# Reading an antibody interface on a Uma2 family endonuclease

The target is a Uma2 family endonuclease from Aphanizomenonaceae, and the chain shown may be one domain of it: MPFYAIYEVEKSSVEVYHLVDGKYEKMPANERGHFPIPPMGVELGIQQDTEIPCLRWWTRDGEMLLTGNERADEQQRRADEQQQRADQERQQKEKLAAYLKSIGVNPDEIP

The binder is an antibody Fv, a VH paired with a VL, and it starts as: VH: DVQLQESGPSLVKPSQTLSLTCSVTGDSIRNKWWSWIRKFPGNRLEYMGYVRSDRTTRYNPSLKSRISITRDTSKNQYYLDLNSVTTEDTATYYCANLNRGYWGQGTLVTVSA VL: DIVLTQSPATLSVTPGNSVSLSCRASQSIADSLHWYQQKSHESPRLLIKFASTRLSGIPSRFSGSGSGTDFTLSINSVETEDFGMYFCQQNYYSPTTFGGGTKLEIK

Modelled complex:
């Protein structure tokens, strides 16, 4: 087994060891503070931006791997943001149309 | 499209603090690694460090006592402060997200009396 | 710190010919070696990540190979727009380091 990890839950810290010449040596973190696991094509690292830090898997590009529930939540968030932008754009058009009407211009005749 | 743009003074006197701003548009700086890199005369690149939105930083040990990288998520900006500069700090400074290959245009900072 | 040694320092080539640029790491960095191109007065442009993965929009004449300590960037049939500096970069170990660069110039 070329890699093993020790996760200390209370400290929210992780140590990773990799096999070098028949002995396990402590692996230093990469630039992201993560531990690459090349045979798996992923990195092991702590998610720090939550109330309670937790151990996660990350892509090699530094993107956190999401659960199915998290992916669904993200899709909902994107849908909500698109709706909000559409509502804002509609409100701006309505304000402009009302202004043009108030000064005697037909909004439909603007190029 | 994501754009990064450096801003700040182009001339700094020795012993002063070099302060630069990176403005990010087209993406949030949250949950990402936002870096500063500099290129010296003679084309040598040096990684300086990063900041994350949770204020986690990691600095090149060669700069540890002089460097500070901070951020303001409400402005979608992050910042470089390099203390006690000398003429050897003359370089083009870039802000970047190295994981995605996004770089600013670079700003030349000259340290001269 | 991981030292990345690029060779040659300067490579003169006639457009249409093919070239290879070398980057050697002081210890194994697995495949965490990335290649940049930087032309005069421009920002670095990421060409290849993880030794061999070409980024979207990068011409197919660019390719990368290698793992561990020895890495190669190949440019088949060099075009005039390809002249400039090429840097390798690793982020397998902290701190991130860059190679000294190879200047690709017209012969």
């Amino acid at each position: 087994m070329p890699f093993y990890a020790i996760y200390e839950v209370e400290k929210s810290s992780v140590e990773v060891y990799h096999l070098v010449d028949g002995k396990y040596e402590k692996m230093p973190a990469n630039e992201r503070g993560h531990f690459p696991i090349p045979p798996m094509g992923v990195e092991l690292g702590i998610q720090q931006d939550t109330e309670i830090p937790c151990l996660r898997w990350w892509t090699r590009d530094g993107e956190m791997l999401l659960t199915g529930n998290e992916r669904a939540d993200e899709q909902q968030r994107r849908a909500d943001e698109q709706q909000q932008r559409a509502d804002q754009e509609r409100q701006q058009k309505e304000k402009l149309a009302a202004y043009l009407k108030s000064i005697g211009v037909n909004p439909d005749e603007i190029p | 499209d994501v754009q990064l743009q450096e801003s700040g003074p182009s001339l700094v006197k020795p012993s002063q603090t070099l302060s630069l701003t990176c403005s990010v548009t087209g993406d949030s700086i949250r949950n990402k690694w936002w870096s500063w890199i500099r290129k010296f005369p003679g084309n040598r690149l040096e990684y300086m460090g990063y900041v994350r939105s949770d204020r986690t930083t990691r600095y090149n040990p060669s700069l540890k006592s002089r460097i500070s990288i901070t951020r303001d998520t409400s402005k979608n900006q992050y910042y470089l402060d390099l203390n006690s500069v000398t003429t050897e700090d003359t370089a083009t400074y870039y802000c970047a997200n190295l994981n995605r290959g996004y770089w600013g245009q670079g700003t030349l900072v000259t340290v001269s009396a | 710190d991981i030292v990345l040694t690029q060779s040659p320092a300067t490579l003169s080539v006639t457009p249409g010919n093919s070239v290879s640029l070398s980057c050697r790491a002081s210890q194994s960095i697995a495949d965490s070696l990335h290649w940049y191109q930087q032309k005069s007065h421009e920002s670095p442009r990421l060409l290849i990540k993880f030794a061999s993965t070409r980024l979207s929009g990068i011409p197919s004449r660019f390719s990368g190979s290698g793992s561990g300590t020895d890495f190669t960037l190949s440019i088949n049939s060099v075009e005039t727009e390809d002249f400039g500096m090429y840097f390798c970069q690793q982020n397998y170990y902290s701190p991130t380091t860059f190679g000294g660069g190879t200047k690709l110039e017209i012969k």

Residues are numbered sequentially along each chain, so the numbers follow no antibody scheme. Every structure and every effect below comes from computational prediction, not measurement, and real binding may differ.

The site on the target is mostly loop. One stretch runs from M27 to R32, with E31 facing both antibody chains. A second loop holds D49, and a third runs from R60 to E63. Between them lie less polar surfaces: H34, P36 and W58 on strands, P38 on a helix. The site is therefore a patchwork of acids, arginines and prolines.

In the starting model, VH covers E31, R32, W58 and the acidic residues D49, D61 and E63. VL covers M27, P28, E31, P36 and R60, and also reaches D61. Each mutant below is compared with the parent sequence, meaning the best design so far.

## 1. VH W33H

Mutant VH W33H is predicted to be affinity-lowering, so the parent sequence stays as it is. W33 sits in CDR-H1, where its broad aromatic side chain lies against the target's R32, H34, W58 and G62 and hydrogen-bonds to the backbone of R32. H33 is not placed reliably enough to describe its new contacts. A likely reason for the loss is size: histidine is smaller and more polar than tryptophan, and covers less of this surface.

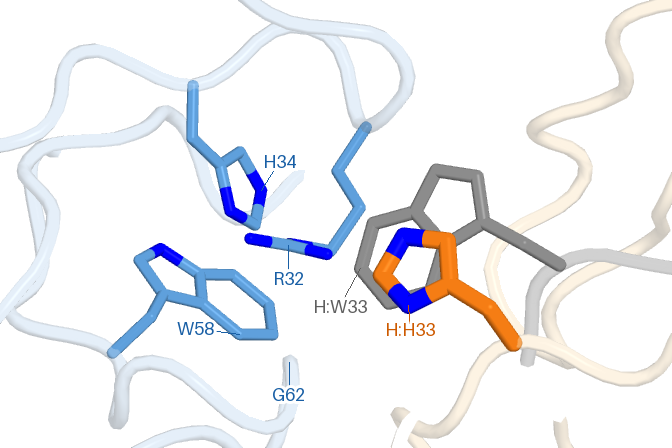
Close-up of VH W33H, with the old side chain in gray, the new one in orange, and target residues R32, H34, W58 and G62 in blue. In every panel, a dashed line is a polar contact in that particular model; the text goes by what most predictions agree on, which may be fewer bonds.

## 2. VL F50Q and VL Y93F

When you put VL F50Q and Y93F into the binder together, predicted affinity for the target rises. Both changes are carried forward. In CDR-L2, F50 rests against the target's R60; Q50 keeps that contact and adds a hydrogen bond to the R60 backbone. In CDR-L3, residue 93 lies against P28 both before and after. Elsewhere, VH R58 and VL N91 gain hydrogen bonds with E31, while VH W33 loses its bond to the R32 backbone. A polar side chain plausibly suits R60 better than phenylalanine does, but this mutant alone cannot divide the credit between its two changes.

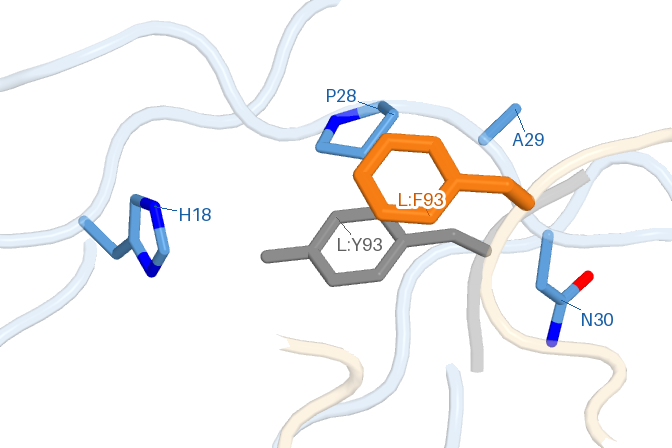
Close-up of VL Y93F, with target residues H18, P28, A29 and N30.

## 3. VH N99L

Relative to the parent sequence, VH N99L is predicted to weaken the association with the target severely. It is not kept. N99, in CDR-H3, hydrogen-bonds to the target's R32 and also touches D61. The model gives no dependable position for L99. Leucine's side chain cannot hydrogen-bond, so it probably leaves the charged pair R32 and D61 without a polar partner.

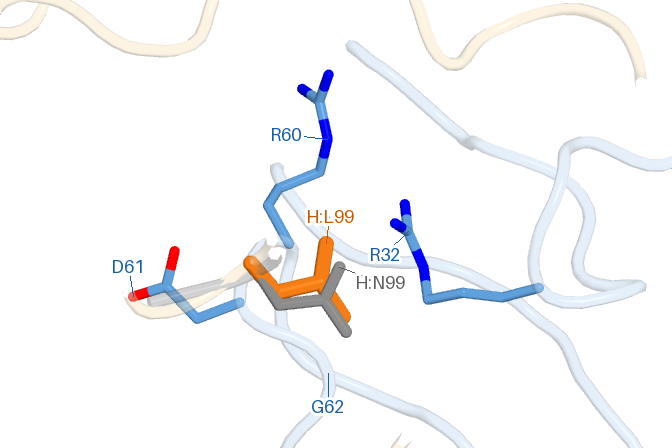
Close-up of VH N99L, with target residues R32, R60, D61 and G62.

## 4. VL F93Y

The VL F93Y mutant's predicted grip on the target is about as tight as before, and the parent sequence keeps F93. This change restores the starting residue in CDR-L3 while leaving Q50 in place. Either ring rests against the target's P28, so the aromatic face seems to matter more here than the tyrosine hydroxyl. The result also suggests that F50Q accounts for most of the gain in the earlier double mutant.

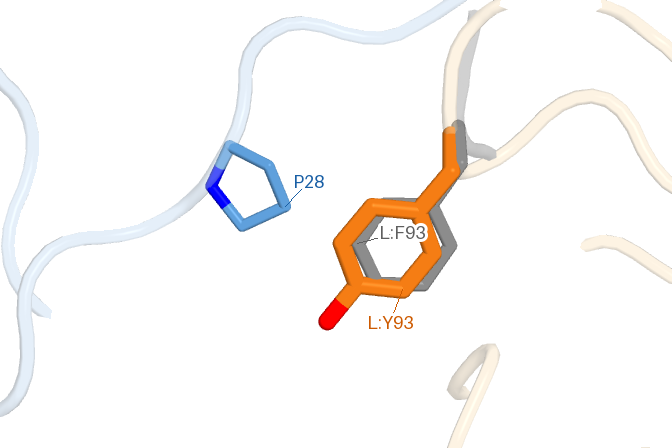
Close-up of VL F93Y, with target residue P28.

## 5. VL Y92D

Regarding the target, the VL Y92D mutant is predicted to be a far worse binder than the parent sequence, and it is set aside. Y92, in CDR-L3, lies against the target's P28 and P36. With aspartate there, the model cannot settle on a trustworthy arrangement. A small, charged side chain is probably a poor substitute for an aromatic ring against two prolines.

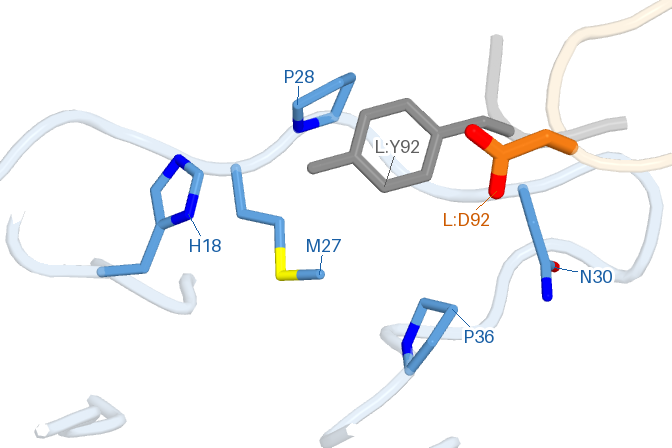
Close-up of VL Y92D, with target residues H18, M27, P28, N30 and P36.

## 6. VH Y50D

Given VH Y50D, binding to the target is expected to drop sharply. The change is not adopted. Y50 sits in CDR-H2 with its ring against the target's E31. D50 has no reliably modelled contacts. Aspartate brings a negative charge towards a glutamate, and repulsion between the two is a reasonable explanation.

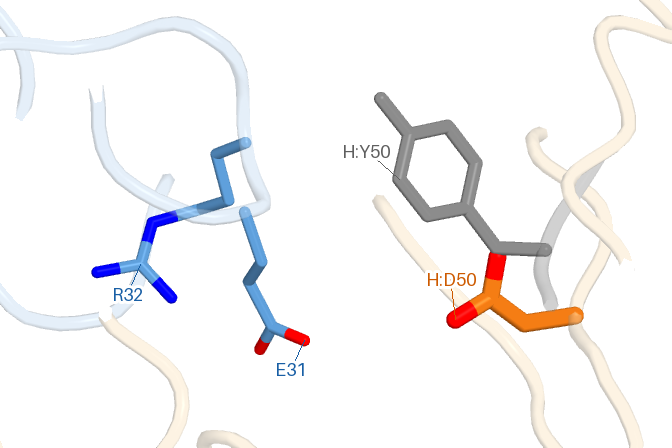
Close-up of VH Y50D, with target residues E31 and R32.

## 7. VH R58K and VL N91I

The mutant carrying VH R58K and VL N91I is predicted to be affinity-lowering, and neither change is kept. In CDR-H2, R58 hydrogen-bonds to the backbone of the target's N30 and E31; K58 only grazes those residues. In CDR-L3, N91 shares a backbone-to-backbone hydrogen bond with E31, and I91 loses it. VL T96 also loses a hydrogen bond to E31, although VH Y47 gains one. The likely cause is weaker polar contact around N30 and E31, but the two changes come together and the loss cannot be assigned to either.

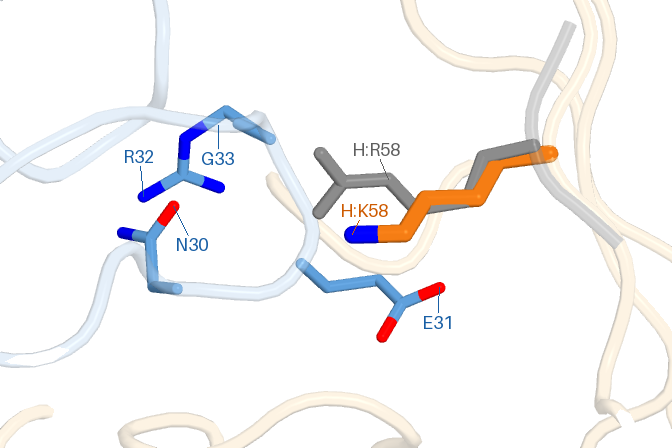
Close-up of VH R58K, with target residues N30, E31, R32 and G33.

## 8. VL D31Y

When you put VL D31Y into the binder, predicted affinity for the target falls steeply. D31 therefore stays. This CDR-L1 aspartate forms a salt bridge with the target's R60. Y31 is not positioned with any confidence. Tyrosine carries no negative charge to pair with the arginine, which probably explains much of the loss.

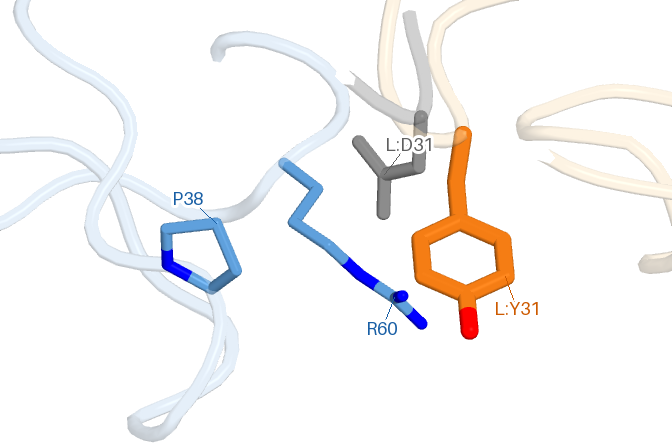
Close-up of VL D31Y, with target residues P38 and R60.

## 9. VL Y92K

Relative to the parent sequence, VL Y92K is predicted to weaken the association with the target, and Y92 is retained. The tyrosine's contacts with P28 and P36 disappear, and K92 makes only slight contact with A29, N30 and E31. New contacts from VH W33 to the R32 backbone and from VH R100 to E63 do not make up the difference. As with aspartate at this position, a charged, non-aromatic side chain seems ill suited to the proline surface.

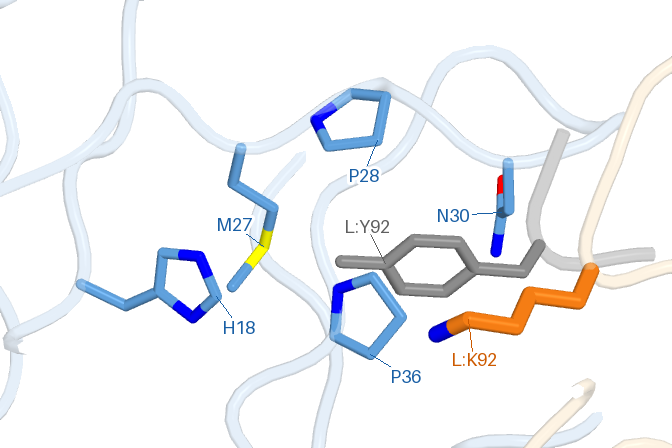
Close-up of VL Y92K, with target residues H18, M27, P28, N30 and P36.

## 10. VL T96I

The VL T96I mutant's grip on the target is predicted to be much looser than before, so T96 stays. In CDR-L3, T96 holds the target's E31 through hydrogen bonds from both its backbone and its side chain. I96 still touches E31 but makes neither bond, and a new hydrogen bond from VH Y47 does not compensate. Isoleucine is similar in bulk but has no polar group in its side chain, which probably leaves the glutamate poorly satisfied.

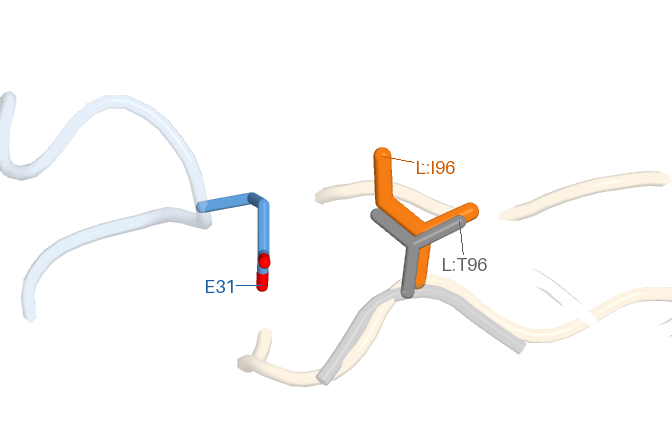
Close-up of VL T96I, with target residue E31.

## 11. VL S32D

Regarding the target, the VL S32D mutant is predicted to be a worse binder than the parent sequence, and S32 is kept. S32, in CDR-L1, makes only marginal contact with the target's R60, whereas D32 forms a salt bridge with it. Meanwhile VL Y92 moves its contact from P28 to M27. The contacts do not clearly explain why an added salt bridge comes with a loss.

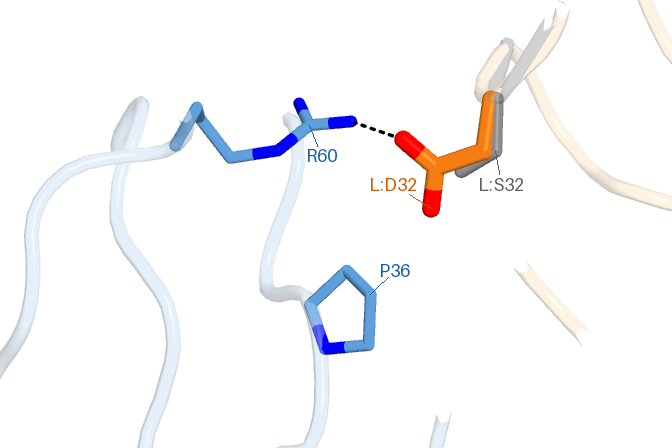
Close-up of VL S32D, with target residues P36 and R60.

## 12. VL S94A

Given VL S94A, binding to the target is expected to drop, and the parent sequence is unchanged. S94, in CDR-L3, touches E31 and hydrogen-bonds to it. A94 keeps the touch but not the bond. Alanine lacks the serine hydroxyl, so the loss of that polar contact is the probable reason.

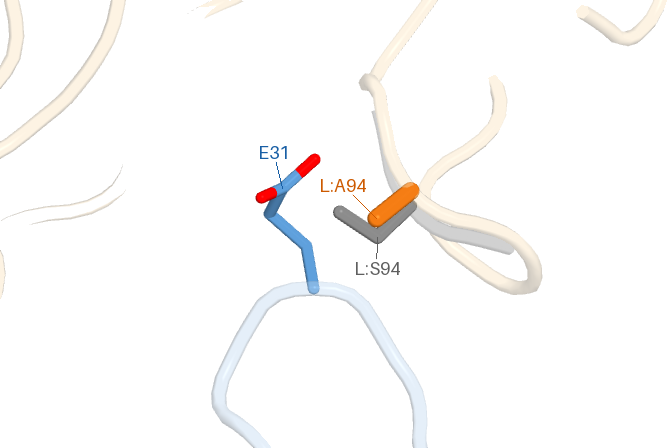
Close-up of VL S94A, with target residue E31.

## 13. VL N91D

Mutant VL N91D is predicted to be affinity-enhancing, and the change is carried forward. D91, in CDR-L3, keeps the backbone-to-backbone hydrogen bond with the target's E31 and adds a salt bridge with R32. VH R100 also comes to rest against D61, and VL K49 hydrogen-bonds to the R60 backbone. The simplest explanation is charge: an acid sits well beside the arginine.

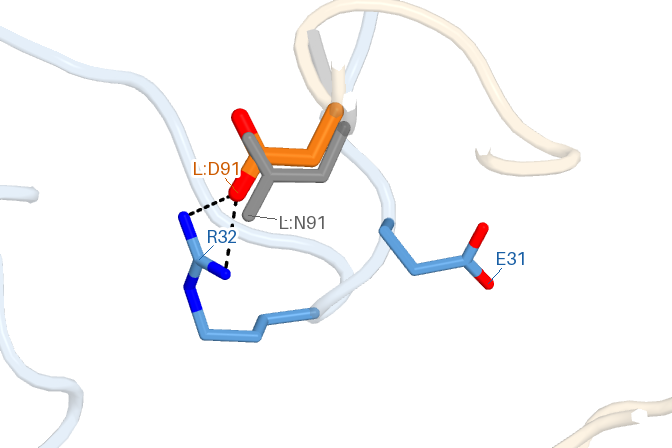
Close-up of VL N91D, with target residues E31 and R32.

## 14. VH W33H

When you put VH W33H into the improved parent sequence, predicted affinity for the target falls, so W33 remains. Here the contacts of H33 can be read. It still touches R32 and G62 and hydrogen-bonds to the G62 backbone, but it no longer reaches H34 or W58. VH K32 gains contact with E63, while VL K49 loses its bond to the R60 backbone. The smaller ring plausibly gives up too much of the surface that tryptophan covers.

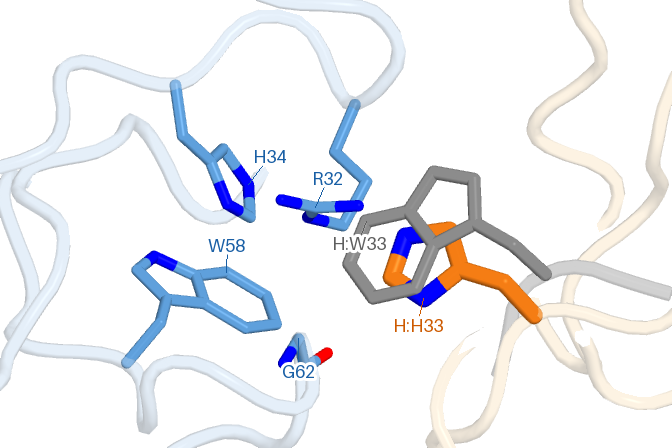
Close-up of VH W33H, with target residues R32, H34, W58 and G62.

## 15. VL D31G

Relative to the parent sequence, VL D31G is predicted to weaken the association with the target drastically. It is rejected. D31 forms a salt bridge with R60 and also lies against P38; G31 has no lasting contact with the target. VL Q50 gains a hydrogen bond to R60, but that does not rescue the mutant. Glycine, like tyrosine here, offers no negative charge for the arginine, the probable common cause.

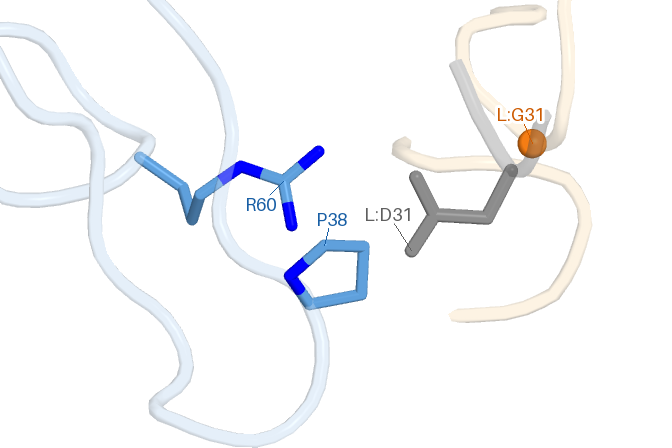
Close-up of VL D31G, with target residues P38 and R60.

## 16. VH D54A

The VH D54A mutant's grip on the target is predicted to be tighter than before, and the change is carried forward. D54, in CDR-H2, sits against the target's D49, while A54 makes no lasting contact. Around it, VH R52 now reaches D49, Y50 reaches R32, and W33 hydrogen-bonds to the G62 backbone. VL K49 loses its bond to the R60 backbone. Removing one of two neighboring negative charges probably relieves repulsion.

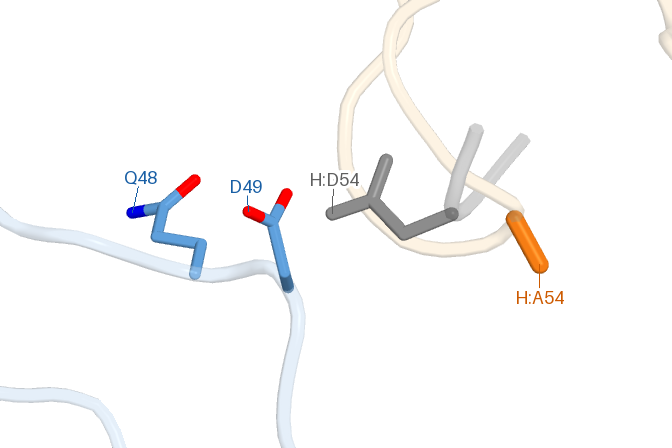
Close-up of VH D54A, with target residues Q48 and D49.

## 17. VH Y50L

Regarding the target, the VH Y50L mutant is predicted to be about as good a binder as the parent sequence, which keeps Y50. The tyrosine hydrogen-bonds to the E31 backbone and touches E31 and R32; L50 makes only light contact with E31. In exchange, VH Y47 hydrogen-bonds to E31 and R58 forms a salt bridge with it, though R58 loses its bond to the N30 backbone. These gains may offset the losses. Unlike aspartate, leucine adds no negative charge beside the glutamate.

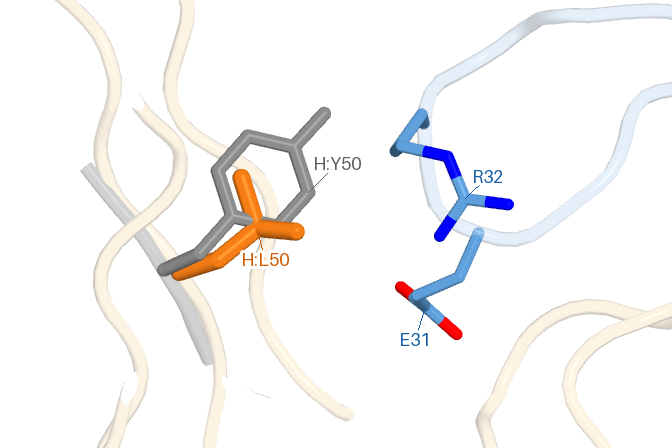
Close-up of VH Y50L, with target residues E31 and R32.

## The final design

The best design carries VH D54A with VL F50Q, N91D and Y93F, and is predicted to bind far better than the starting antibody: VH: DVQLQESGPSLVKPSQTLSLTCSVTGDSIRNKWWSWIRKFPGNRLEYMGYVRSARTTRYNPSLKSRISITRDTSKNQYYLDLNSVTTEDTATYYCANLNRGYWGQGTLVTVSA VL: DIVLTQSPATLSVTPGNSVSLSCRASQSIADSLHWYQQKSHESPRLLIKQASTRLSGIPSRFSGSGSGTDFTLSINSVETEDFGMYFCQQDYFSPTTFGGGTKLEIK

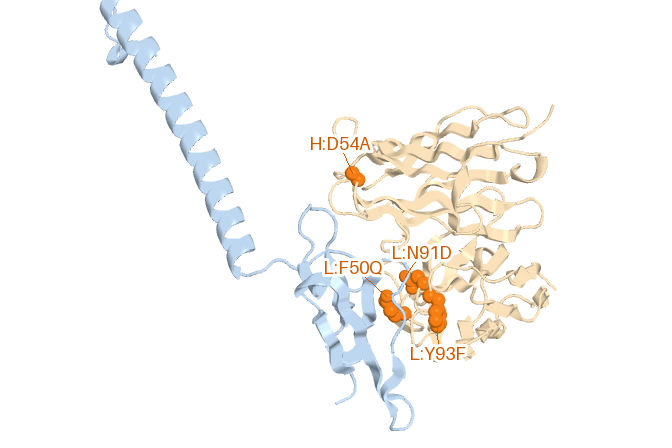
The whole final complex, with the target in pale blue, the binder in pale orange, and the side chains that differ from the start shown as orange spheres.

## What this target wants from a binder

The predictions favor matching charge to each part of the site. R60 calls for an acid at VL 31, where both tyrosine and glycine cost heavily. R32 is served by an acid at VL 91 and by asparagine at VH 99, where leucine fares badly. More acid is not always better, though: a second one beside R60, at VL 32, is predicted to hurt.

Around the target's own acids, the predictions favor keeping negative charge away. Aspartate does badly at VH 50, near E31, and removing it from VH 54, near D49, helps. VH 50 tolerates leucine, so its tyrosine is not strictly required. E31 also appears to want small polar partners at VL 94 and VL 96, since losing either hydroxyl is costly. VH R58 may contribute here too, but it is changed only alongside VL N91, so its own share is unknown. The basic residues VH K32, VH R100 and VL K49 pair with E63 or D61 in the final model. None of them is varied, so their importance is an inference.

The less polar surfaces favor aromatic rings. VH 33 wants tryptophan over histidine against H34 and W58. VL 92 wants tyrosine over a charged residue against P28 and P36, and VL 93 accepts either phenylalanine or tyrosine against P28. At VL 50, beside R60, polar glutamine looks preferable to phenylalanine, though that rests on a double mutant and the near-neutral reversal of its partner.